Scientist: The target is TolB protein from Alteribacillus bidgolensis: MAPERYEGEDGFFQIAAISAGSDIKEVCRNEAFHSLMPYGSRPQIIKTEIHSQEACFIFPSSDQPLELEEQTAFIVRYPSPVYIQDEQYNYFILWASKDEIHEFVSTLAFINT

The starting antibody Fv, numbered sequentially along each chain, is: VH: QVQLVQSGAEVKKPGSSVKVSCKASGGTLGRNPVSWVRQAPGQGLEWMGWIVPSYGLTNYAQKFQGRVIITADESSNTAYMELNSLKSEDTAVYYCAKEEEGKDDDGGSYSDGTFYIWGQGTMVTVSS VL: DIVLTQTPLSLPVSLGDQASISCRSSQSSVDDDGNSLLHWYLQKPGQSPKLLIYKASNRYSGVPDRFSGSGSGTDFTLKISRVEAEDLGVYFCSQIGWTGRLTFGAGTKLELK

Here is the predicted structure of the unmutated complex.
């Protein structure tokens, strides 16, 4: 699904939903090593979790183009699939700068119980 | 070859705090996690948490959440572990440990939790 | 979080004996290539731990051939084919989970009878 981008004085963030398969490891790897190399040639994947859901951060290497503003990604599995216009989405992805990403992640919450 | 040199032994009273340093030489702290692991006298190893120095990203063991603060200062190539509200049960040797930086820069890697390099340890004694 | 159970906790031996140490994990953890993220350390008296075996079966540089690691999934074994005096100490297994958190086993003390 198309990402939504939000910009402010101190940075940006962008969010989307991903309909990829059931394995968080594959989803994180496919994003980090996307053929267009949005994270440079040597991205680093850091495993984590939030709210009991498996997640990862993706950090760029130093050769990432400057116009990407040190774009970093965070991917987490939804506790239950999300449906948008009859399509099923299993993962949430958030993009933000390296310095902002952890703060945005700390505000995430899942509404479904 | 990277080496980790830790600050000296400390004696503390209950209720106080301690901050242990871990300085890297022969390389940078880098993008791989630096962990803190403690060992009470005669006991096993207990993982406390890690920091990814380049990103400031931390992860703490549940037992220490709220009491431990792990930081890094890239300019001094030093990681720190601060433990607050000390109790006698916190008497231990505190180690820092680090994954070895690979020289192969062709692609990213996952952190594997493999500690190739350990500091010499810092004894912290908490006594009334 | 992962729980690692080592057996035995104490292993008295004579020099030249074979030794076998077990580590059982409450859950499997693997890298991208399917290698188990289960590692072994030796701590000799008065020393820091030192890496012995990584990813279940790979000997670290300088580790003698008498050490071998095996296992997959949740059951792992460290074997010493012929114990020497320098092998005495405490052996720990460790594992990192998808949460990014690590666990150590309680340790197995290899000591003379």
């Amino acid at each position: 699904m198309a990402p939504e981008r939000y910009e402010g004085e101190d940075g940006f963030f962008q969010i989307a939903a991903i309909s990829a398969g059931s394995d968080i490891k594959e989803v994180c790897r496919n994003e980090a090593f996307h053929s267009l190399m949005p994270y440079g040639s040597r991205p680093q994947i850091i495993k984590t979790e939030i709210h009991s859901q498996e997640a990862c951060f993706i950090f760029p290497s130093s050769d990432q183009p400057l116009e990407l503003e040190e774009q970093t990604a965070f991917i987490v599995r939804y506790p239950s699939p999300v449906y948008i216009q009859d399509e099923q989405y299993n993962y949430f992805i958030l993009w933000a700068s390296k310095d902002e990403i952890h703060e945005f992640v700390s505000t995430l919450a899942f509404i479904n119980t | 070859q990277v080496q980790l040199v830790q600050s000296g032994a400390e004696v503390k009273k209950p209720g106080s705090s301690v901050k242990v340093s871990c300085k890297a030489s022969g390389g940078t702290l880098g993008r791989n996690p630096v962990s803190w692991v403690r060992q009470a006298p005669g006991q096993g190893l207990e993982w406390m948490g890690w920091i990814v120095p380049s990103y400031g990203l931390t992860n703490y063991a549940q037992k220490f959440q709220g009491r431990v603060i792990i930081t890094a200062d890239e300019s001094s190539n030093t990681a720190y572990m601060e433990l607050n509200s000390l109790k006698s049960e916190d008497t231990a040797v505190y180690y820092c440990a680090k994954e070895e930086e690979g020289k192969d820069d062709d692609g990213g890697s996952y952190s594997d939790g493999t500690f190739y390099i350990w500091g010499q340890g810092t004894m912290v004694t908490v006594s009334s | 979080d992962i729980v690692l159970t080592q057996t035995p906790l104490s292993l008295p031996v004579s020099l030249g004996d074979q030794a076998s140490i077990s580590c059982r994990s409450s859950q499997s953890s693997v890298d991208d290539d399917g290698n188990s993220l289960l590692h072994w350390y030796l701590q000799k008296p008065g020393q820091s731990p030192k890496l012995l075996i990584y990813k279940a079966s790979n000997r670290y540089s300088g580790v003698p051939d008498r050490f071998s690691g095996s296992g997959s999934g949740t059951d792992f074994t460290l074997k010493i084919s012929r114990v020497e005096a320098e092998d005495l100490g405490v052996y720990f297994c460790s594992q990192i989970g998808w949460t990014g958190r690590l666990t150590f086993g309680a340790g197995t003390k290899l000591e003379l009878k």

Where does it sit?

Colleague: Mainly along the target strand from Gln44 to Glu49, with neighbouring strands and the helical residues Ile24, Lys25 and Arg29. The heavy-chain loops meet target Gln44, Ile46 and Phe57, while light-chain Trp98 lies against target Ile24, Lys25 and Lys47. All structures and outcomes here are model predictions, and experiments might disagree.

Scientist: Does heavy-chain Asp105Ser with light-chain Thr99Ser strengthen or weaken the complex?

Colleague: It is predicted to strengthen it, so this mutant becomes the template. Position 105, in CDR-H3, has no steady target contact either way, and Ser99, in CDR-L3, rests on target Glu49 as threonine does. The changes lie elsewhere: heavy-chain Glu101 gains a salt bridge to target Arg42, although heavy-chain Lys103 also nears that positive charge. Heavy-chain Asp106 settles against target Phe33, and heavy-chain Gly108 loses its backbone hydrogen bond to target Pro43. The loop may be rearranging, but neither edit can be credited alone.

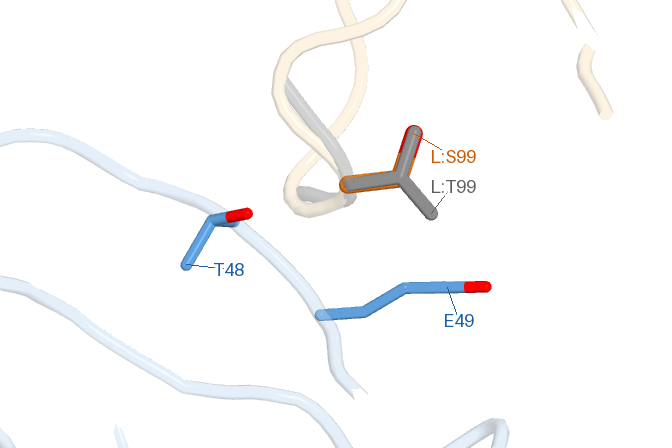
Light-chain Thr99Ser beside target Thr48 and Glu49, with the old side chain gray, the new one orange and target residues blue. Here and below, any dashes link polar atoms that lie close in one sampled model; the text counts only contacts that most of the models share.

Scientist: After heavy-chain Arg31Trp and Asp106Val, does binding go down?

Colleague: Yes, predicted binding goes down. In CDR-H1, Trp31 keeps the backbone hydrogen bond to target Gln44 but lacks arginine's packing there and its bond to the target Arg42 backbone. In CDR-H3, Val106 gives up a salt bridge to target Arg29 and contact with Phe33, and only grazes Ser61. The heavy-chain Glu101 salt bridge goes too. Losing these polar partners plausibly costs the mutant.

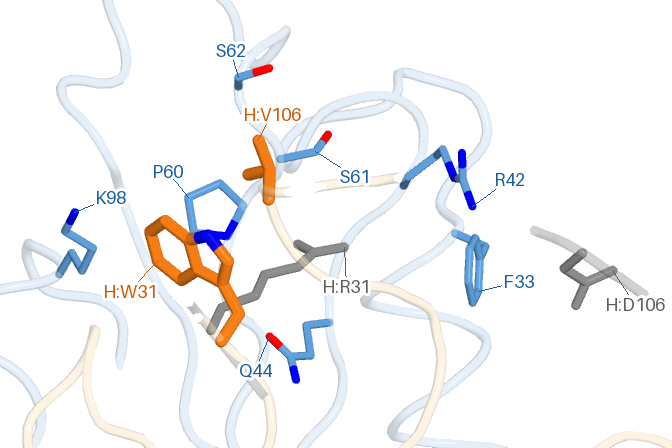
Heavy-chain Arg31Trp and Asp106Val near target Phe33, Arg42, Gln44 and Ser61.

Scientist: Should I prioritize heavy-chain Ser109Phe with light-chain Ser99Thr?

Colleague: No, predicted binding falls sharply. Ser109, in CDR-H3, pairs its backbone with target Pro43 and Ile45 and lies against Gln44; phenylalanine keeps only the Ile45 bond. Thr99 still touches target Glu49, but light-chain Trp98 loses its backbone bond to target Thr48. A bulky ring may disturb the pairing, though the reversal at 99 could contribute.

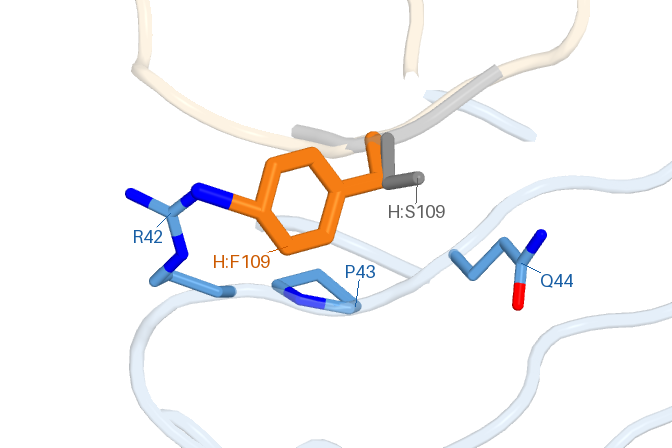
Heavy-chain Ser109Phe beside target Arg42, Pro43 and Gln44.

Scientist: Does the mutant with heavy-chain Tyr55Phe and light-chain Gly100Asp gain or lose affinity?

Colleague: It loses a great deal of predicted affinity, and no reliable pose emerges. In the template, Tyr55 in CDR-H2 hydrogen-bonds to target Gln44 and lies against Phe59 and Lys98, while Gly100 in CDR-L3 just brushes target Lys47 and Thr48. Phenylalanine removes a hydroxyl, and aspartate adds charge and restricts the backbone. Without a pose, the cause stays open.

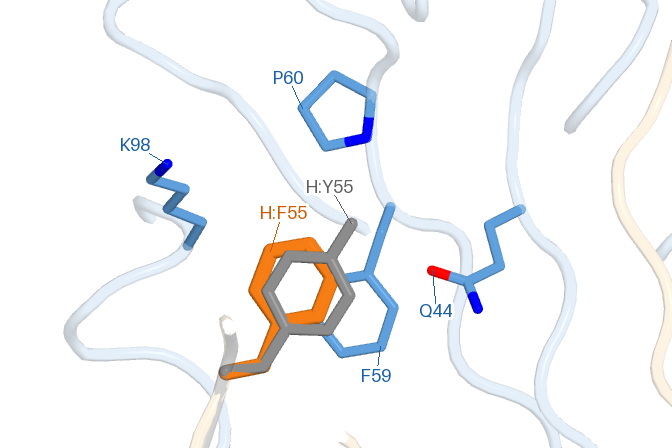
Heavy-chain Tyr55Phe among target Gln44, Phe59, Pro60 and Lys98.

Scientist: Assess whether heavy-chain Tyr55Arg with light-chain Trp98Tyr damages binding.

Colleague: It does; predicted binding suffers badly, and the antibody cannot be placed with confidence. In the template, Trp98 of CDR-L3 spreads across target Ile24, Lys25, Lys47 and Glu54, and hydrogen-bonds to the backbones of Thr48 and Ala55. Tyrosine is smaller and lacks the indole NH, so it may fit poorly. Arg55 could also bring a positive charge near target Lys98.

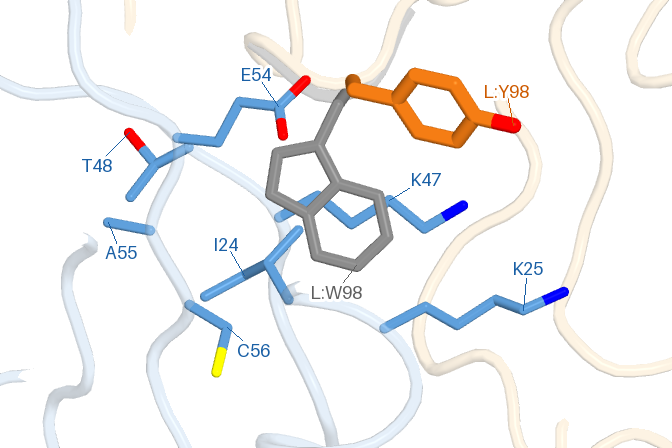
Light-chain Trp98Tyr, laid onto the template's pose, among target Ile24, Lys25, Lys47, Thr48, Glu54 and Ala55.

Scientist: Does heavy-chain Leu57Ile strengthen or weaken the complex?

Colleague: Neither, by prediction, so the template stays. Leu57, in CDR-H2, sits on a hydrophobic patch of target Ile46, Phe57 and Phe59. Isoleucine keeps the aromatic contacts and exchanges Ile46 for His102, apparently an even trade for a side chain of equal size.

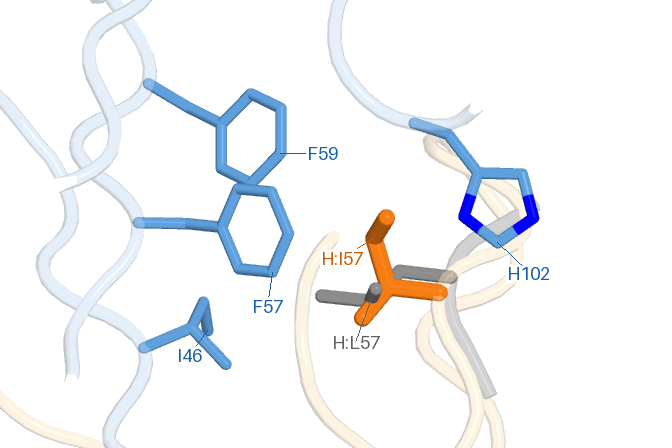
Heavy-chain Leu57Ile with target Ile46, Phe57, Phe59 and His102.

Scientist: And after heavy-chain Leu57Phe, does binding drop?

Colleague: Yes, it is expected to drop. Phenylalanine also leaves target Ile46 and touches Phe57, Phe59 and His102. Those are isoleucine's partners too, so the contacts don't explain the difference. The larger ring may fit less comfortably.

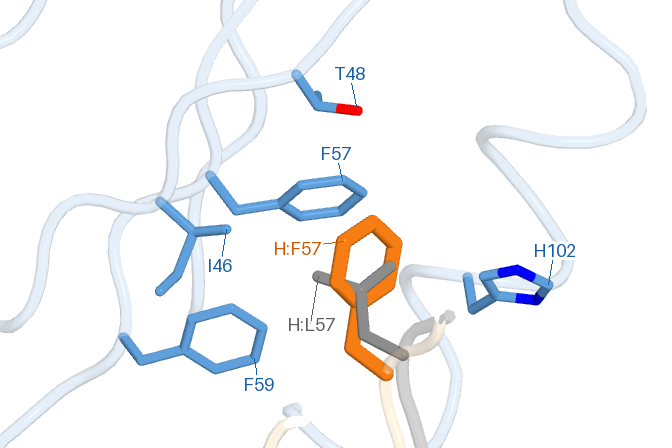
Heavy-chain Leu57Phe with target Ile46, Phe57, Phe59 and His102.

Scientist: Is heavy-chain Arg31Thr with light-chain Ser99Asn worth prioritizing?

Colleague: No, computed binding falls. Thr31 retains only the backbone bond to target Gln44, losing arginine's reach to the Arg42 backbone. Asn99 stays against target Glu49, but neighbouring light-chain Trp98 loses its hydrogen bonds to target Thr48 and Ala55. A new backbone bond from heavy-chain Ser111 to target Lys47 apparently cannot compensate.

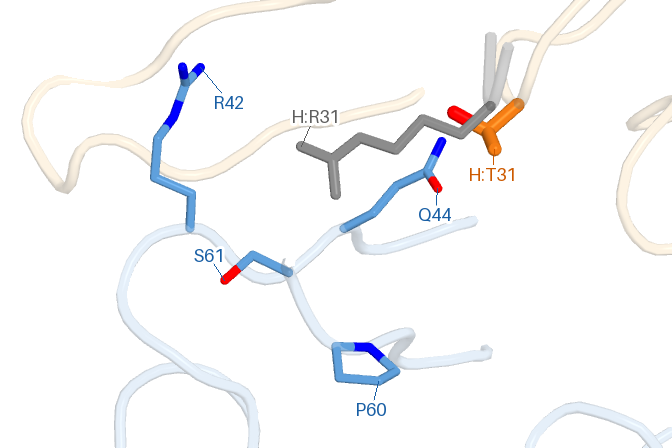
Heavy-chain Arg31Thr near target Arg42, Gln44, Pro60 and Ser61.

Scientist: Explain whether light-chain Trp98Tyr with Ser99Met gains or loses affinity.

Colleague: It loses heavily in the prediction, with no trustworthy pose. The edits replace the indole lying on target Ile24 and Lys25 and lengthen the side chain beside target Glu49. Both mutants with Tyr98 fare this way, which suggests tryptophan matters, though each carries another edit.

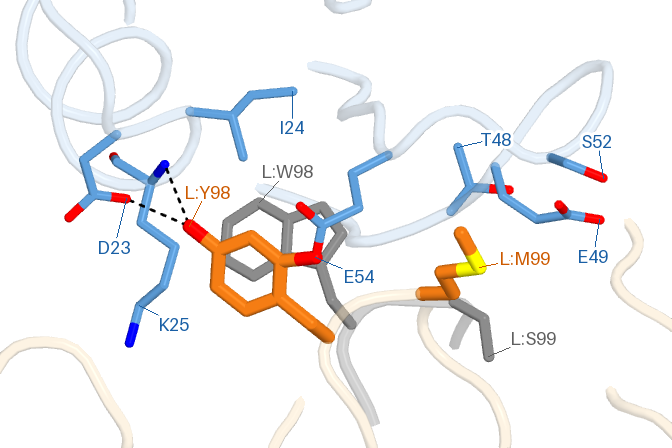
Light-chain Trp98Tyr and Ser99Met near target Ile24, Lys25, Thr48, Glu49 and Glu54.

Scientist: Does heavy-chain Arg31His with light-chain Ser99Trp damage binding?

Colleague: It does, severely according to the model, which finds no dependable pose. Histidine may be too short to reach the target Arg42 backbone as arginine does, and tryptophan may crowd the spot beside target Glu49. Their effects cannot be separated.

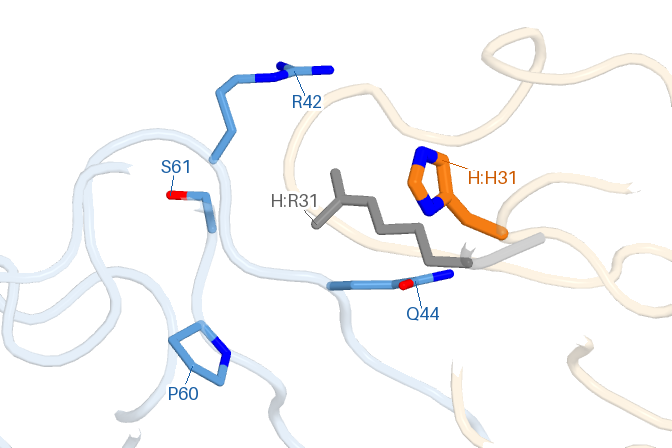
Heavy-chain Arg31His near target Arg42, Gln44, Pro60 and Ser61.

Scientist: Do heavy-chain Leu57Ala and Ser109Asn strengthen or weaken the complex?

Colleague: Neither; predicted binding is about the same, and the template stays. Of leucine's target partners, alanine touches only Phe57, but heavy-chain Val52 now meets target Ile46, perhaps compensating, and heavy-chain Tyr55 bonds to the target Pro60 backbone. Asn109 preserves serine's backbone pairing with target Pro43 and Ile45, so a modest polar side chain seems acceptable there.

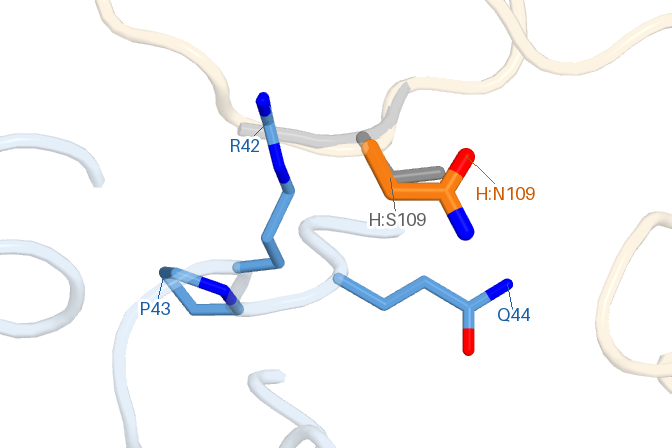
Heavy-chain Ser109Asn beside target Arg42, Pro43 and Gln44.

Scientist: Does binding go down after heavy-chain Leu57Met?

Colleague: Yes, modelled binding goes down. Methionine keeps target Ile46, Phe57 and Phe59 and adds His102, so lost contacts aren't the explanation. Taken with isoleucine, alanine and phenylalanine, this suggests the position prefers side chains no longer than leucine.

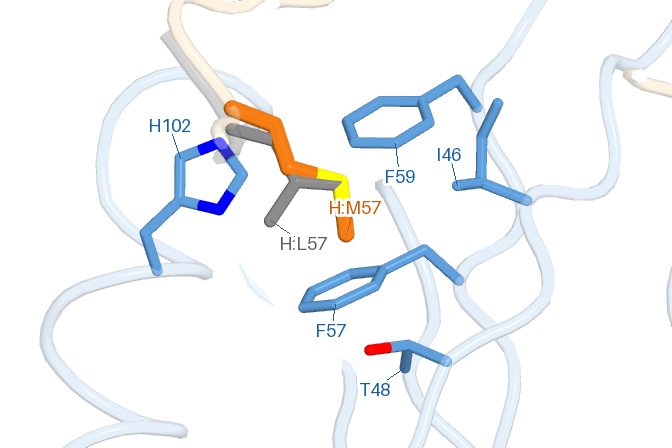
Heavy-chain Leu57Met with target Ile46, Phe57, Phe59 and His102.

Scientist: Should I prioritize heavy-chain Tyr55Gln?

Colleague: There is no particular reason to; predicted binding is about level, and the template stays. Glutamine keeps target Phe59 but loses the Gln44 hydrogen bond and the Lys98 contact, while heavy-chain Val52 picks up target Ile46. Tyrosine therefore looks dispensable, and losing its hydrogen bond alone is unlikely to explain the Phe55 and Arg55 mutants.

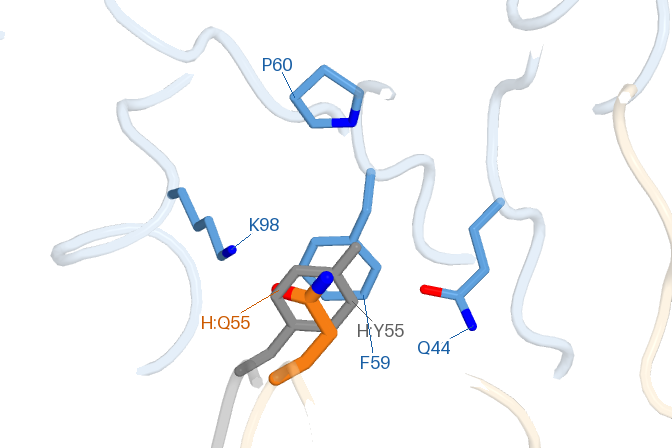
Heavy-chain Tyr55Gln among target Gln44, Phe59, Pro60 and Lys98.

Scientist: Does heavy-chain Ser111Asn gain or lose affinity?

Colleague: It gains a great deal of predicted affinity and becomes the template. Ser111, in CDR-H3, only skims target Ile45. Asparagine lies against target Ile46 and Lys47 and hydrogen-bonds with Lys47, including its backbone. Light-chain Trp98 also gains target Cys28. The longer amide probably reaches backbone groups along the strand that serine leaves unused.

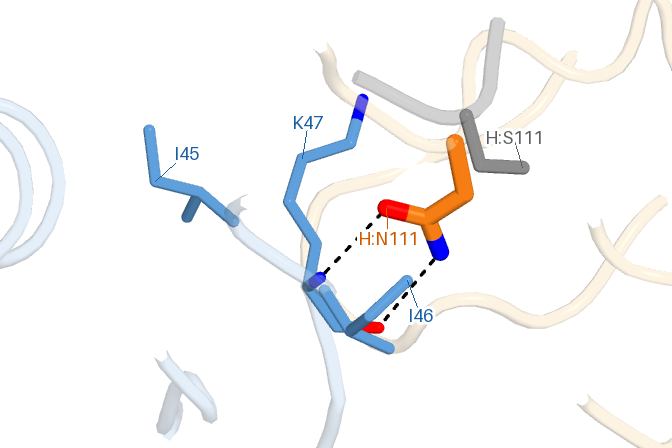
Heavy-chain Ser111Asn beside target Ile45, Ile46 and Lys47.

Scientist: Assess whether heavy-chain Tyr110Arg with light-chain Gly100Tyr damages binding.

Colleague: It does; predicted binding suffers greatly, with no credible pose. In the template, Tyr110 of CDR-H3 lies on target Ile45 and Lys47, and Gly100 sits near target Lys47 and Thr48. Arginine could be repelled by that lysine, and tyrosine may not fit where glycine does. Either could be responsible.

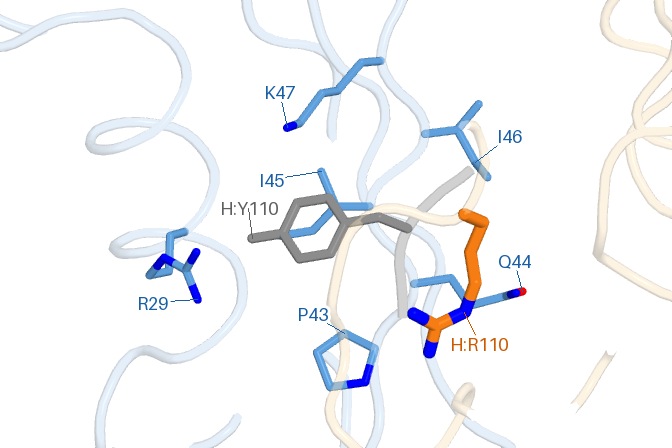
Heavy-chain Tyr110Arg near target Arg29, Ile45, Ile46 and Lys47.

Scientist: Which design is best overall?

Colleague: The one carrying heavy-chain Asp105Ser and Ser111Asn with light-chain Thr99Ser. It has a confident modelled interface and is predicted to bind far better than the start: VH: QVQLVQSGAEVKKPGSSVKVSCKASGGTLGRNPVSWVRQAPGQGLEWMGWIVPSYGLTNYAQKFQGRVIITADESSNTAYMELNSLKSEDTAVYYCAKEEEGKDSDGGSYNDGTFYIWGQGTMVTVSS VL: DIVLTQTPLSLPVSLGDQASISCRSSQSSVDDDGNSLLHWYLQKPGQSPKLLIYKASNRYSGVPDRFSGSGSGTDFTLKISRVEAEDLGVYFCSQIGWSGRLTFGAGTKLELK

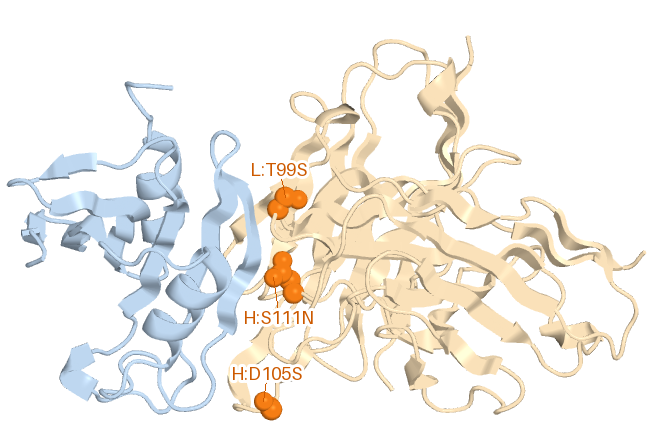
The whole final complex, target pale blue and antibody pale orange, with side chains that differ from the start as orange spheres.

Scientist: So what does this target want from a binder?

Colleague: The predictions favor hydrogen bonding along the target backbone from Pro43 to Thr48, with serine or asparagine at heavy-chain 109 and, most clearly, asparagine at heavy-chain 111. They favor aromatic packing around it: light-chain Trp98 on target Ile24, Lys25 and Lys47, heavy-chain Tyr110 on target Ile45, and heavy-chain Trp50 on target Ile46. Complementary charges surround this core, with heavy-chain Asp106 and light-chain Asp32 at target Arg29, heavy-chain Asp112 at target Lys47, and light-chain Arg101 at target Glu49.

Heavy-chain 55 accepts tyrosine or glutamine, and heavy-chain 57 suits a compact aliphatic side chain, so avoid phenylalanine or methionine at 57. On the weaker evidence of paired edits, the predictions also favor keeping heavy-chain Arg31 and light-chain Ser99 and Gly100, and avoiding a bulky ring at heavy-chain 109 or any replacement of light-chain Trp98.